A valine near the end of a helix, with leucines nearby and charged residues around it, marks the binding site on a response regulator transcription factor from Adlercreutzia. The binder was a 126-residue nanobody, and each chain is numbered sequentially, without an antibody numbering scheme. All structures and binding effects described here were computed, and none was measured.

Target sequence: MKREAERLQLAKSGYADSQLADPEVPQEPDIEALCAKAARTYDLTRREEDVLRLLVEGRTAPQIAEELVVSLNTVKTHVRNLYRKLGINRRADLACCLGS

Starting nanobody: QVQLVESGGGLVQAGDSLRLSCAASGRTSSISVMAWFRQAPGKEREFVAAIYLAVGLTYYADSVRGRFTISKDNAKNTVNLRMNSLKSEDTAIYYCAARPITRRGSTSNEENYDYWGQGTQVTVSS

Backbone model:
Amino acid sequence: MKREAERLQLAKSGYADSQLADPEVPQEPDIEALCAKAARTYDLTRREEDVLRLLVEGRTAPQIAEELVVSLNTVKTHVRNLYRKLGINRRADLACCLGS
Amino acid sequence: QVQLVESGGGLVQAGDSLRLSCAASGRTSSISVMAWFRQAPGKEREFVAAIYLAVGLTYYADSVRGRFTISKDNAKNTVNLRMNSLKSEDTAIYYCAARPITRRGSTSNEENYDYWGQGTQVTVSS
Repeated sequence: MKREAERLQLAKSGYADSQLADPEVPQEPDIEALCAKAARTYDLTRREEDVLRLLVEGRTAPQIAEELVVSLNTVKTHVRNLYRKLGINRRADLACCLGS
Repeated sequence: QVQLVESGGGLVQAGDSLRLSCAASGRTSSISVMAWFRQAPGKEREFVAAIYLAVGLTYYADSVRGRFTISKDNAKNTVNLRMNSLKSEDTAIYYCAARPITRRGSTSNEENYDYWGQGTQVTVSS
């Protein structure tokens, strides 16, 4: 019940009008929401989703390792697995998987 | 530590196209987002468009969506704004801005941008 009411309020705030935008106010990208959508679409793990968000923001692999408190090799593994699931080879291709 | 120089402004007629460029120099590897803002006479500065430099994800103010295109040229550390179907309402000083990788938050909020160009005038006559 509570979870369903929350989903209905989110649906009202972000719903069907996005295609026929009614925009006196600019709607900025919600990077967390875009990455969460990609995670559902491409079956990303939570860590792969975190790495995706940080890559979009321009972090280097060492910076990601520091922020997530994991080894650099762990980050490289997450990036490899992330790219495989997205079907891309490089960071520059991420936008096609986030935009739509 | 980052310097931004806009170019390409000028006087055009309604319906024309114009291309602005923003050349970035200095510590450009520390920049996550570049954006265009504009300020018409007597109005507050407003967001126009932004691009995430790492991935090329773009965002536009609704007043320009479909008419303006922001893009980056990786070889030249430049960001361009192609403005099509210009209207008199697009008359403004256009500013290039850059957000460091240490900032978070809205790309449309000018307070998140640490580096600003001096602006270039675009005038659209009817």

In the starting model, the binder's CDR2 placed Tyr52 on target Ile31, Val55 on target Val56, Arg91 and Leu94, and Tyr59 along the target loop from Pro26 to Pro29. In CDR3, Arg99 and Arg104 formed salt bridges with target Glu57 and Glu67, while Ser106 and Ser108 hydrogen bonded to target Glu28. This design was the first lead, and each round mutated the current lead and was compared with it.

Round 1 combined Val55Gly, Ile101Lys and Ser108Arg, and predicted binding was far weaker. The variant could not be placed reliably on the target. Glycine removed the side chain that had rested on target Val56 and Leu94, while the lysine brought positive charge to a position whose backbone had bonded to target Arg59. Either could have hurt, as could replacing the serine bonded to target Glu28.

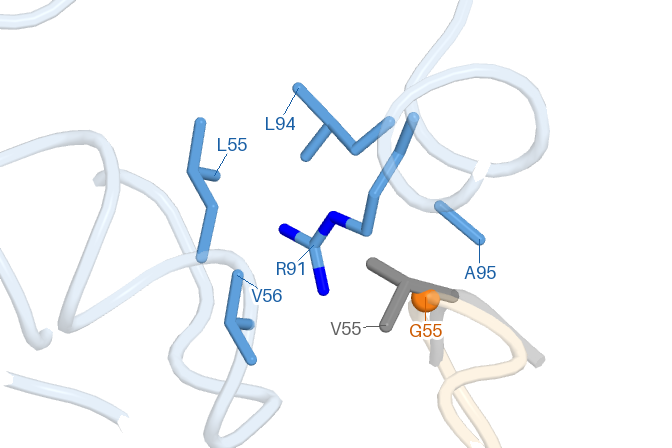
Val55Gly, laid onto the earlier pose near target Val56, Arg91 and Leu94, with the old side chain gray, the new one orange and target residues blue. The close-ups each come from a single predicted structure, whose polar contacts are dashed; the text goes by what most predictions agree on, which may be fewer bonds.

Val55Phe, Leu57Asp and Thr107Val, tried in round 2, gave a far poorer predicted binder. No convincing complex emerged. The phenyl ring may have been too large for the valine's place, and aspartate put a charge where leucine had grazed the nonpolar target residues Ile31, Leu34 and Ala95. The CDR3 threonine had made only faint contact.

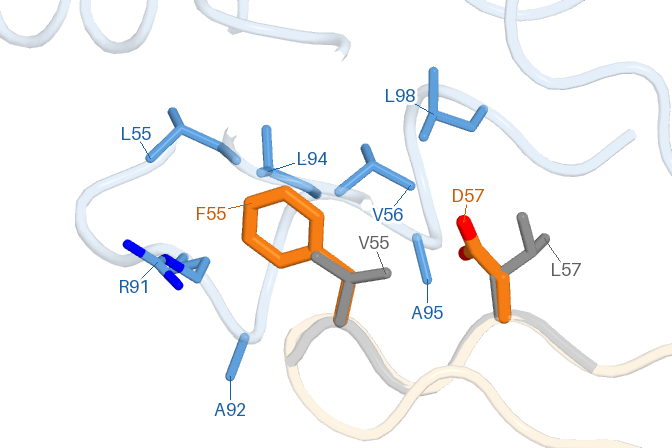
Val55Phe and Leu57Asp, laid onto the earlier pose near target Val56, Leu94 and Leu98.

In round 3, Tyr59Ile was predicted to strengthen binding. The tyrosine had hydrogen bonded to the backbone of target Pro26 and Glu28, whereas isoleucine kept only the packing against Pro29. Elsewhere, binder Leu57 settled against target Leu98 and binder Ile101 against target Gly58. A compact nonpolar side chain apparently allowed a fit worth more than the lost hydrogen bonds. This variant became the current lead.

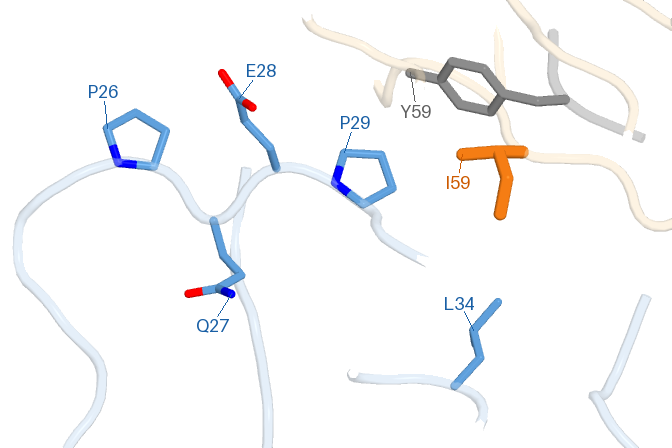
Tyr59Ile beside target Pro26 to Pro29 and Leu34.

Round 4 introduced Val55Ala, Leu57Val and Ser106Thr, with a positive predicted effect. The alanine still touched target Val56 and Leu94 but no longer Arg91, and the new valine lay against target Val56 as well as Leu98. Binder Ile59 gained target Leu34, although the salt bridge from binder Arg99 to target Glu57 was lost. Like the serine before it, the threonine only brushed target Asp30. Smaller side chains may have let CDR2 sit more snugly, but no mutation was tested alone. All three were carried forward.

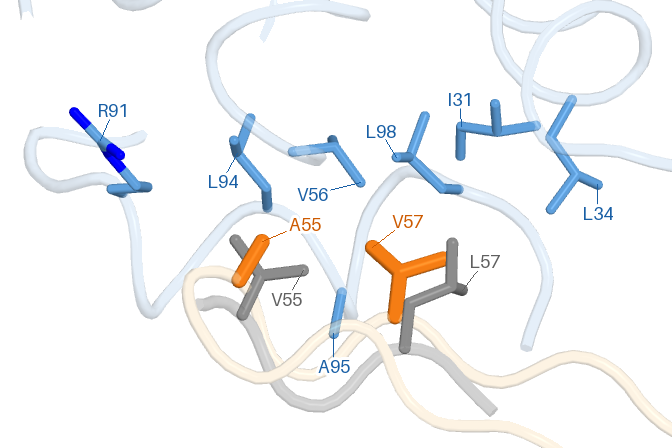
Val55Ala and Leu57Val among target Val56, Leu94 and Leu98.

With Tyr52Val, Ala54Asp and Arg104Val in round 5, the design was expected to be a much weaker binder. Its position on the target was uncertain. The set removed a ring that by now spanned target Ile31, Val56 and Glu57, gave up the salt bridge to target Glu67, and added a carboxylate near target Leu55 and Val56. Each was a plausible cost.

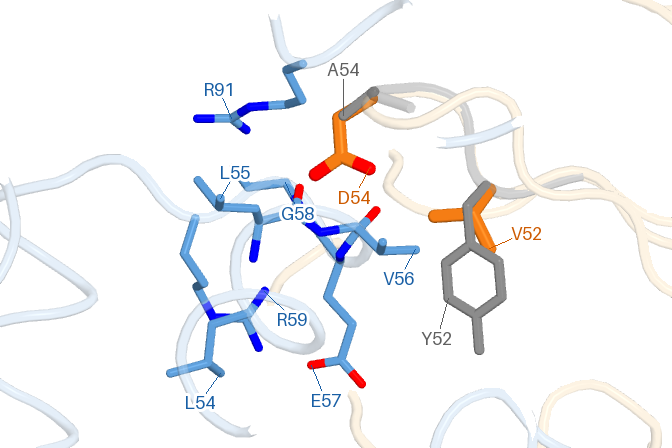
Tyr52Val and Ala54Asp, laid onto the earlier pose near target Leu55, Val56 and Glu57.

Round 6 tested Arg99Lys, Ser108Ile and Tyr113Ile, all in CDR3, and predicted binding was far stronger. The serine had been only just within reach of target Glu28, whereas Ile108 lay against target Pro29 and formed a backbone-to-backbone hydrogen bond with it. Lys99 merely grazed target Glu57, and position 113 had no lasting contact before or after. The pose shifted, bringing the binder's framework Phe47 onto target Pro29 and adding hydrogen bonds from binder Ser32 and Asp62 to target Glu57 and Gln27, respectively. Nonpolar packing around the proline was the likeliest explanation, though the mutations were not separated. The variant took over as the current lead.

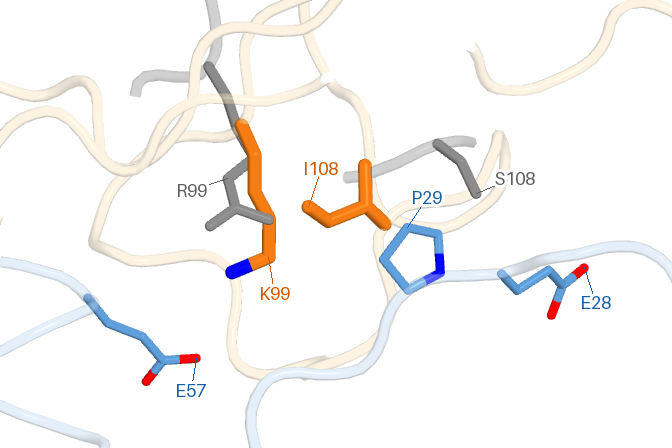
Ser108Ile and Arg99Lys with target Glu28, Pro29 and Glu57.

The predicted effect of Ala55Leu, Ile59Thr and Ile108Val in round 7 was strongly negative. Leucine reached target Arg91 and threonine added target Asp30, but Val108 lost its hold on target Pro29. The pose moved, and binder Ser32 and Tyr52 parted from target Glu57. The added contacts evidently did not compensate, perhaps because the longer leucine displaced CDR2 while the proline lost nonpolar cover.

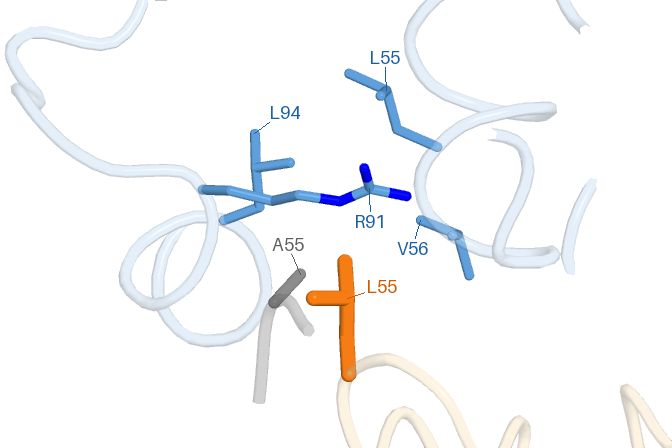
Ala55Leu against target Val56, Arg91 and Leu94.

Tyr52Trp, the sole mutation of round 8, was predicted to weaken binding. Tryptophan covered the same target residues, Ile31, Val56 and Glu57. Binder Lys99 gained a salt bridge to target Glu57, while binder Asp62 lost its bond to target Gln27. The larger ring may have nudged the binder out of place, although the contacts did not clearly account for the result.

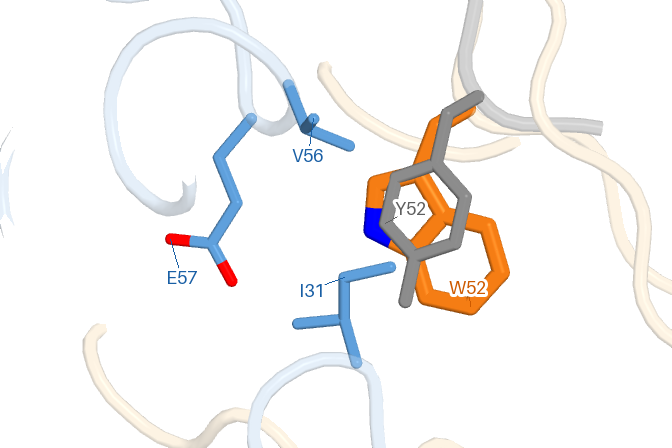
Tyr52Trp against target Ile31, Val56 and Glu57.

Round 9 brought together Tyr52Leu, Val57Tyr and Asn109Phe, yielding a much poorer predicted binder. No dependable pose was found. Position 52 lost its flat ring, and bulky rings replaced both a valine fitted among target Val56, Leu94 and Leu98 and an asparagine resting on target Glu28. Crowding and lost packing were both possible.

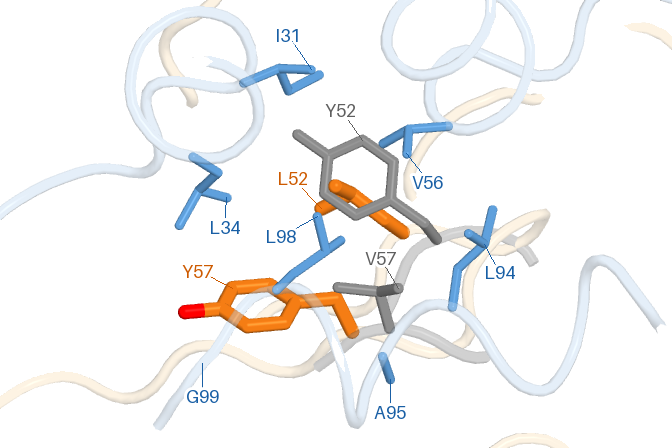
Val57Tyr and Tyr52Leu near target Ile31, Val56, Leu94 and Leu98.

After Ile108Met in round 10, predicted binding was weaker. Methionine kept neither the packing nor the backbone hydrogen bond with target Pro29, and only skimmed Glu28. Binder Asn109 and Asp62 also lost their contacts with that loop. This single change suggested that hydrophobicity was not enough, and that isoleucine's branched, less flexible shape helped hold CDR3 against the proline.

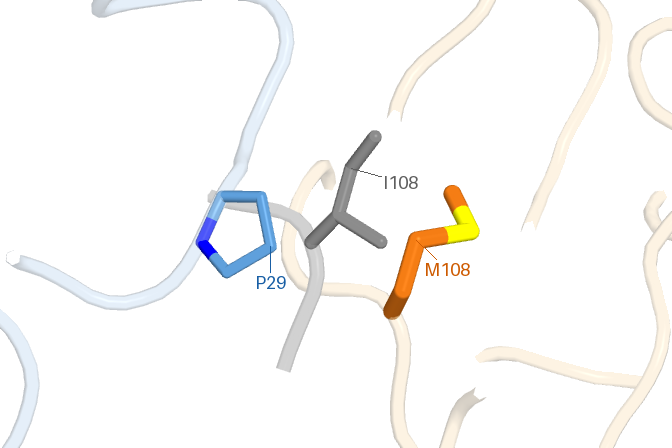
Ile108Met beside target Pro29.

Round 11 combined Tyr52Trp, Ala55Ser and Thr107Val, and the predicted effect was negative. The serine kept alanine's packing and added a hydrogen bond to the backbone of target Val56, while Val107 could not make threonine's bond to target Asp30. The bonds from binder Ser32 and Asp62 also disappeared. Tryptophan alone had produced a broadly similar predicted loss, so the effects of the other two remained unclear.

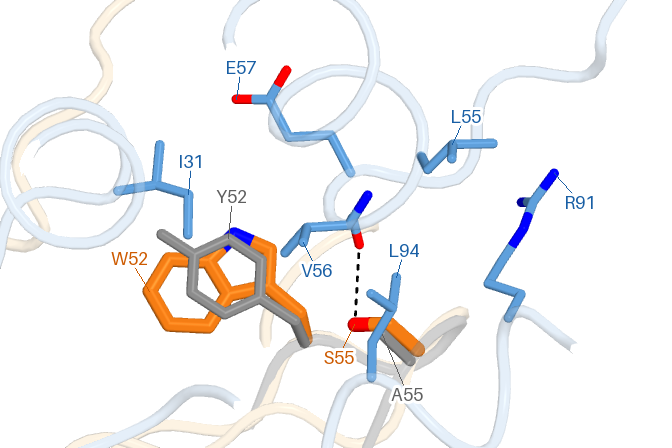
Ala55Ser and Tyr52Trp with target Ile31, Val56, Glu57 and Leu94.

Ser32Thr, Val57Ile and Asn109Ser were predicted to weaken binding greatly in round 12. In CDR1, threonine failed to keep serine's hydrogen bond to the backbone of target Glu57, and binder Tyr52 lost that residue too. Ile57 extended its packing to target Ala95, and Ser109 stayed on target Glu28. An extra methyl group at position 32 or 57 may have disturbed a close fit.

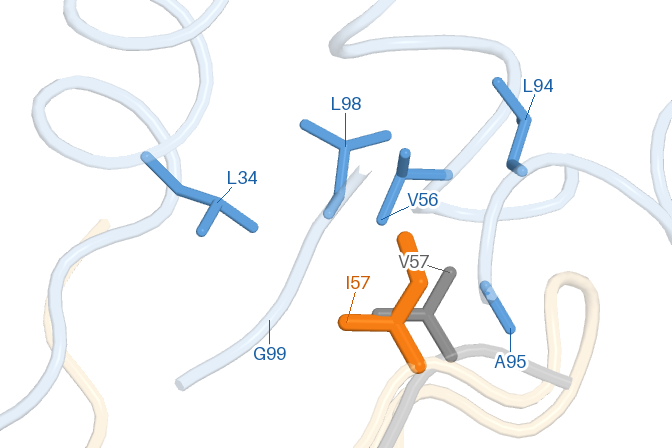
Val57Ile among target Val56, Leu94, Ala95 and Leu98.

In round 13, Tyr52Asp, Ala55Ile and Ile59Val left a design expected to be a far weaker binder. It had no well-defined pose. Aspartate replaced the ring with a negative charge next to target Glu57, isoleucine added bulk beside target Val56, and valine shortened the side chain bridging target Pro29 and Leu34. Their shares of the loss were unknown.

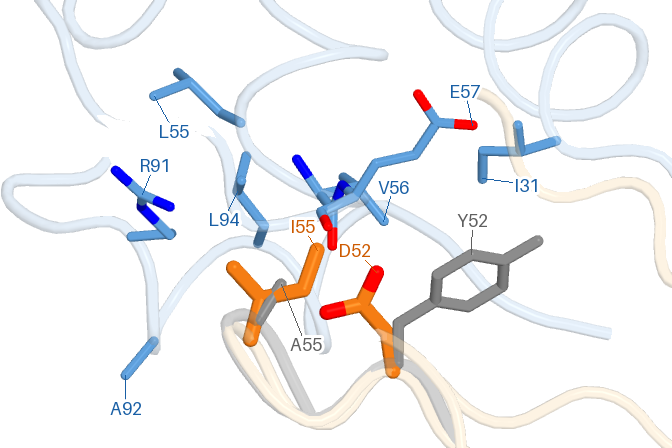
Ala55Ile and Tyr52Asp, laid onto the earlier pose near target Ile31, Val56, Glu57 and Leu94.

For Tyr52Gln, Ile101Gln and Thr107Leu in round 14, predicted binding was much weaker. The model could not settle on a complex. Glutamine probably covered target Ile31 and Val56 less well than tyrosine, and leucine had no hydroxyl for target Asp30. Binder Ile101 had bonded to target Arg59 through its backbone, so the role of its side chain was harder to judge.

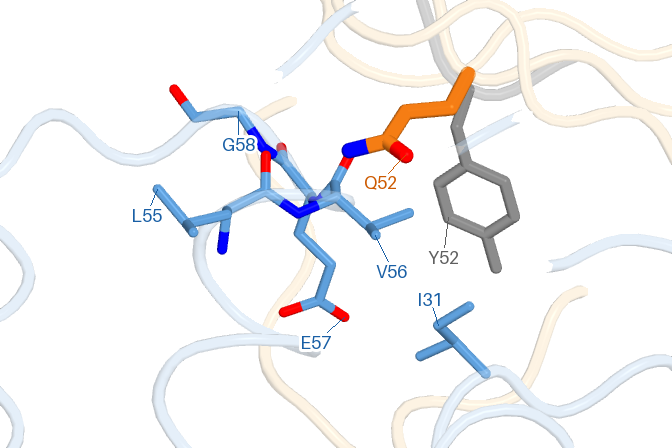
Tyr52Gln, laid onto the earlier pose near target Ile31, Val56 and Glu57.

Round 15 made the mutations Thr106Ser, Ile108Gly and Asp114Asn, with a large negative predicted effect. In the current lead, Thr106 hydrogen bonded to target Asp30 and lay against Ile31 and Glu32. Serine held none of these, and Gly108 released target Pro29. The pose changed and binder Arg104 lost target Glu67, while Asn114 made only a glancing contact with target Gln9. Trimming two side chains likely loosened CDR3.

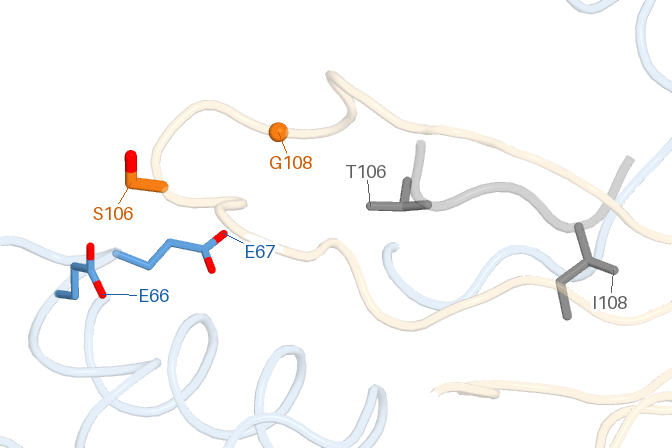
Thr106Ser and Ile108Gly, with the old binder laid onto the new pose, shown with target Glu66 and Glu67.

Ala55Asp alone, in round 16, produced a far poorer predicted binder. No credible pose remained. The alanine's methyl group had sat against target Val56 and Leu94, where a carboxylate would probably have to shed water without adequate compensation, despite target Arg91 lying nearby.

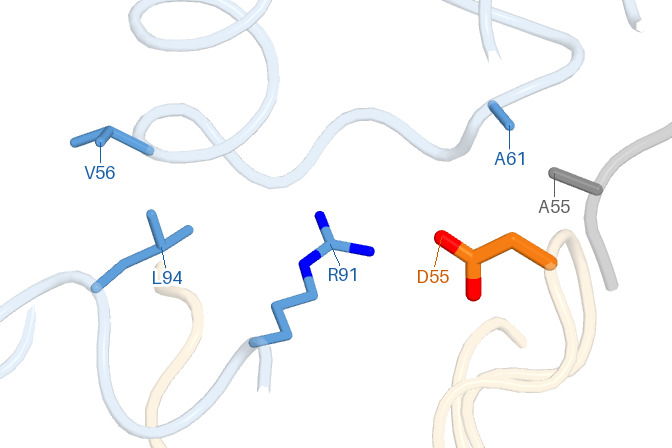
Ala55Asp near target Val56, Arg91 and Leu94.

Gly56Ser, in round 17, left predicted binding essentially unchanged. Both glycine and serine made only marginal contact with target Ala95, suggesting room for a small side chain but little for it to do. The current lead was retained.

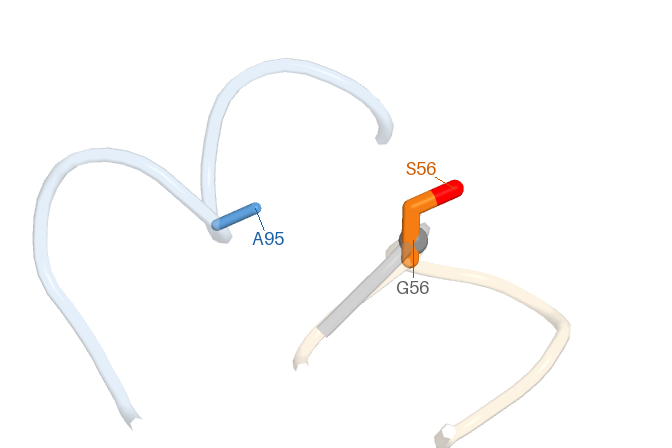
Gly56Ser beside target Ala95.

In round 18, Tyr52Lys was predicted to weaken binding severely. The variant could not be positioned with confidence. Although lysine might have paired with target Glu57, a flexible charged chain was presumably a poor substitute for a ring covering target Ile31 and Val56.

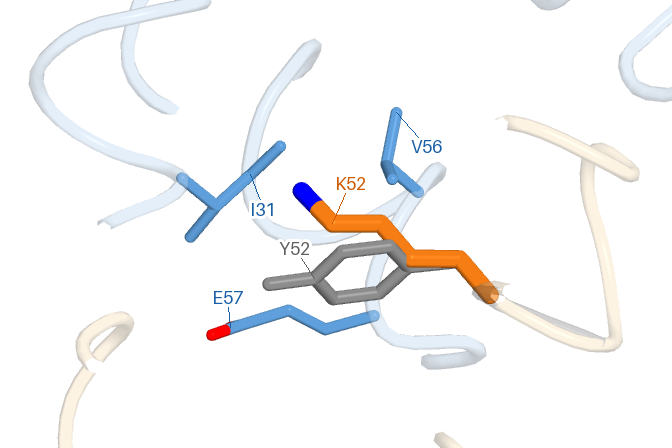
Tyr52Lys, laid onto the earlier pose near target Ile31, Val56 and Glu57.

The best design was that of round 6, carrying Val55Ala, Leu57Val, Tyr59Ile, Arg99Lys, Ser106Thr, Ser108Ile and Tyr113Ile. It had a confidently modelled interface and was expected to be a far stronger binder than the starting nanobody.

Final sequence: QVQLVESGGGLVQAGDSLRLSCAASGRTSSISVMAWFRQAPGKEREFVAAIYLAAGVTIYADSVRGRFTISKDNAKNTVNLRMNSLKSEDTAIYYCAAKPITRRGTTINEENIDYWGQGTQVTVSS

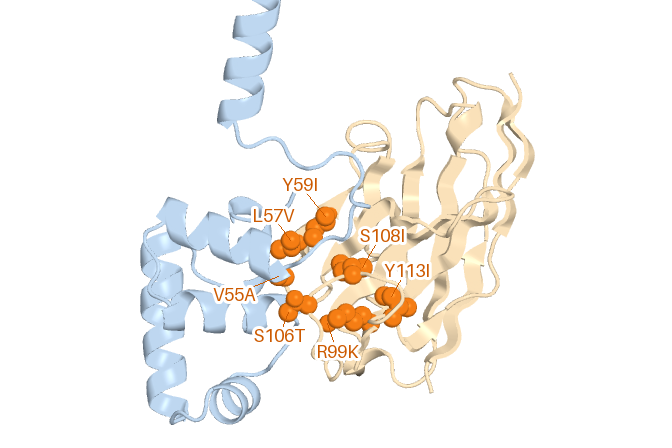
The final complex, with the target pale blue, the binder pale orange and side chains differing from the start as orange spheres.

The predictions favored close nonpolar packing at two places on this target. Around target Val56, they preferred the binder's Tyr52, which also covered target Ile31 and Glu57, together with small side chains, Ala55 and Val57, against target Leu94 and Leu98. Around target Pro29, they preferred branched isoleucines at binder positions 59 and 108, supported by Phe47. Polar contacts bordered this core in the best model, linking binder Ser32 to the backbone of target Glu57, binder Thr106 and Thr107 to target Asp30, and binder Arg104 to target Glu67, though none was tested alone.

The clearest things to avoid were lysine or tryptophan at binder position 52, aspartate at 55 and methionine at 108. Extra bulk at 55 or 57 and smaller residues at 59 or 108 also appeared unfavorable, but only in combination with other mutations. Overall, the predictions favored side chains that fitted the nonpolar surface over those that simply added a hydrogen bond or salt bridge.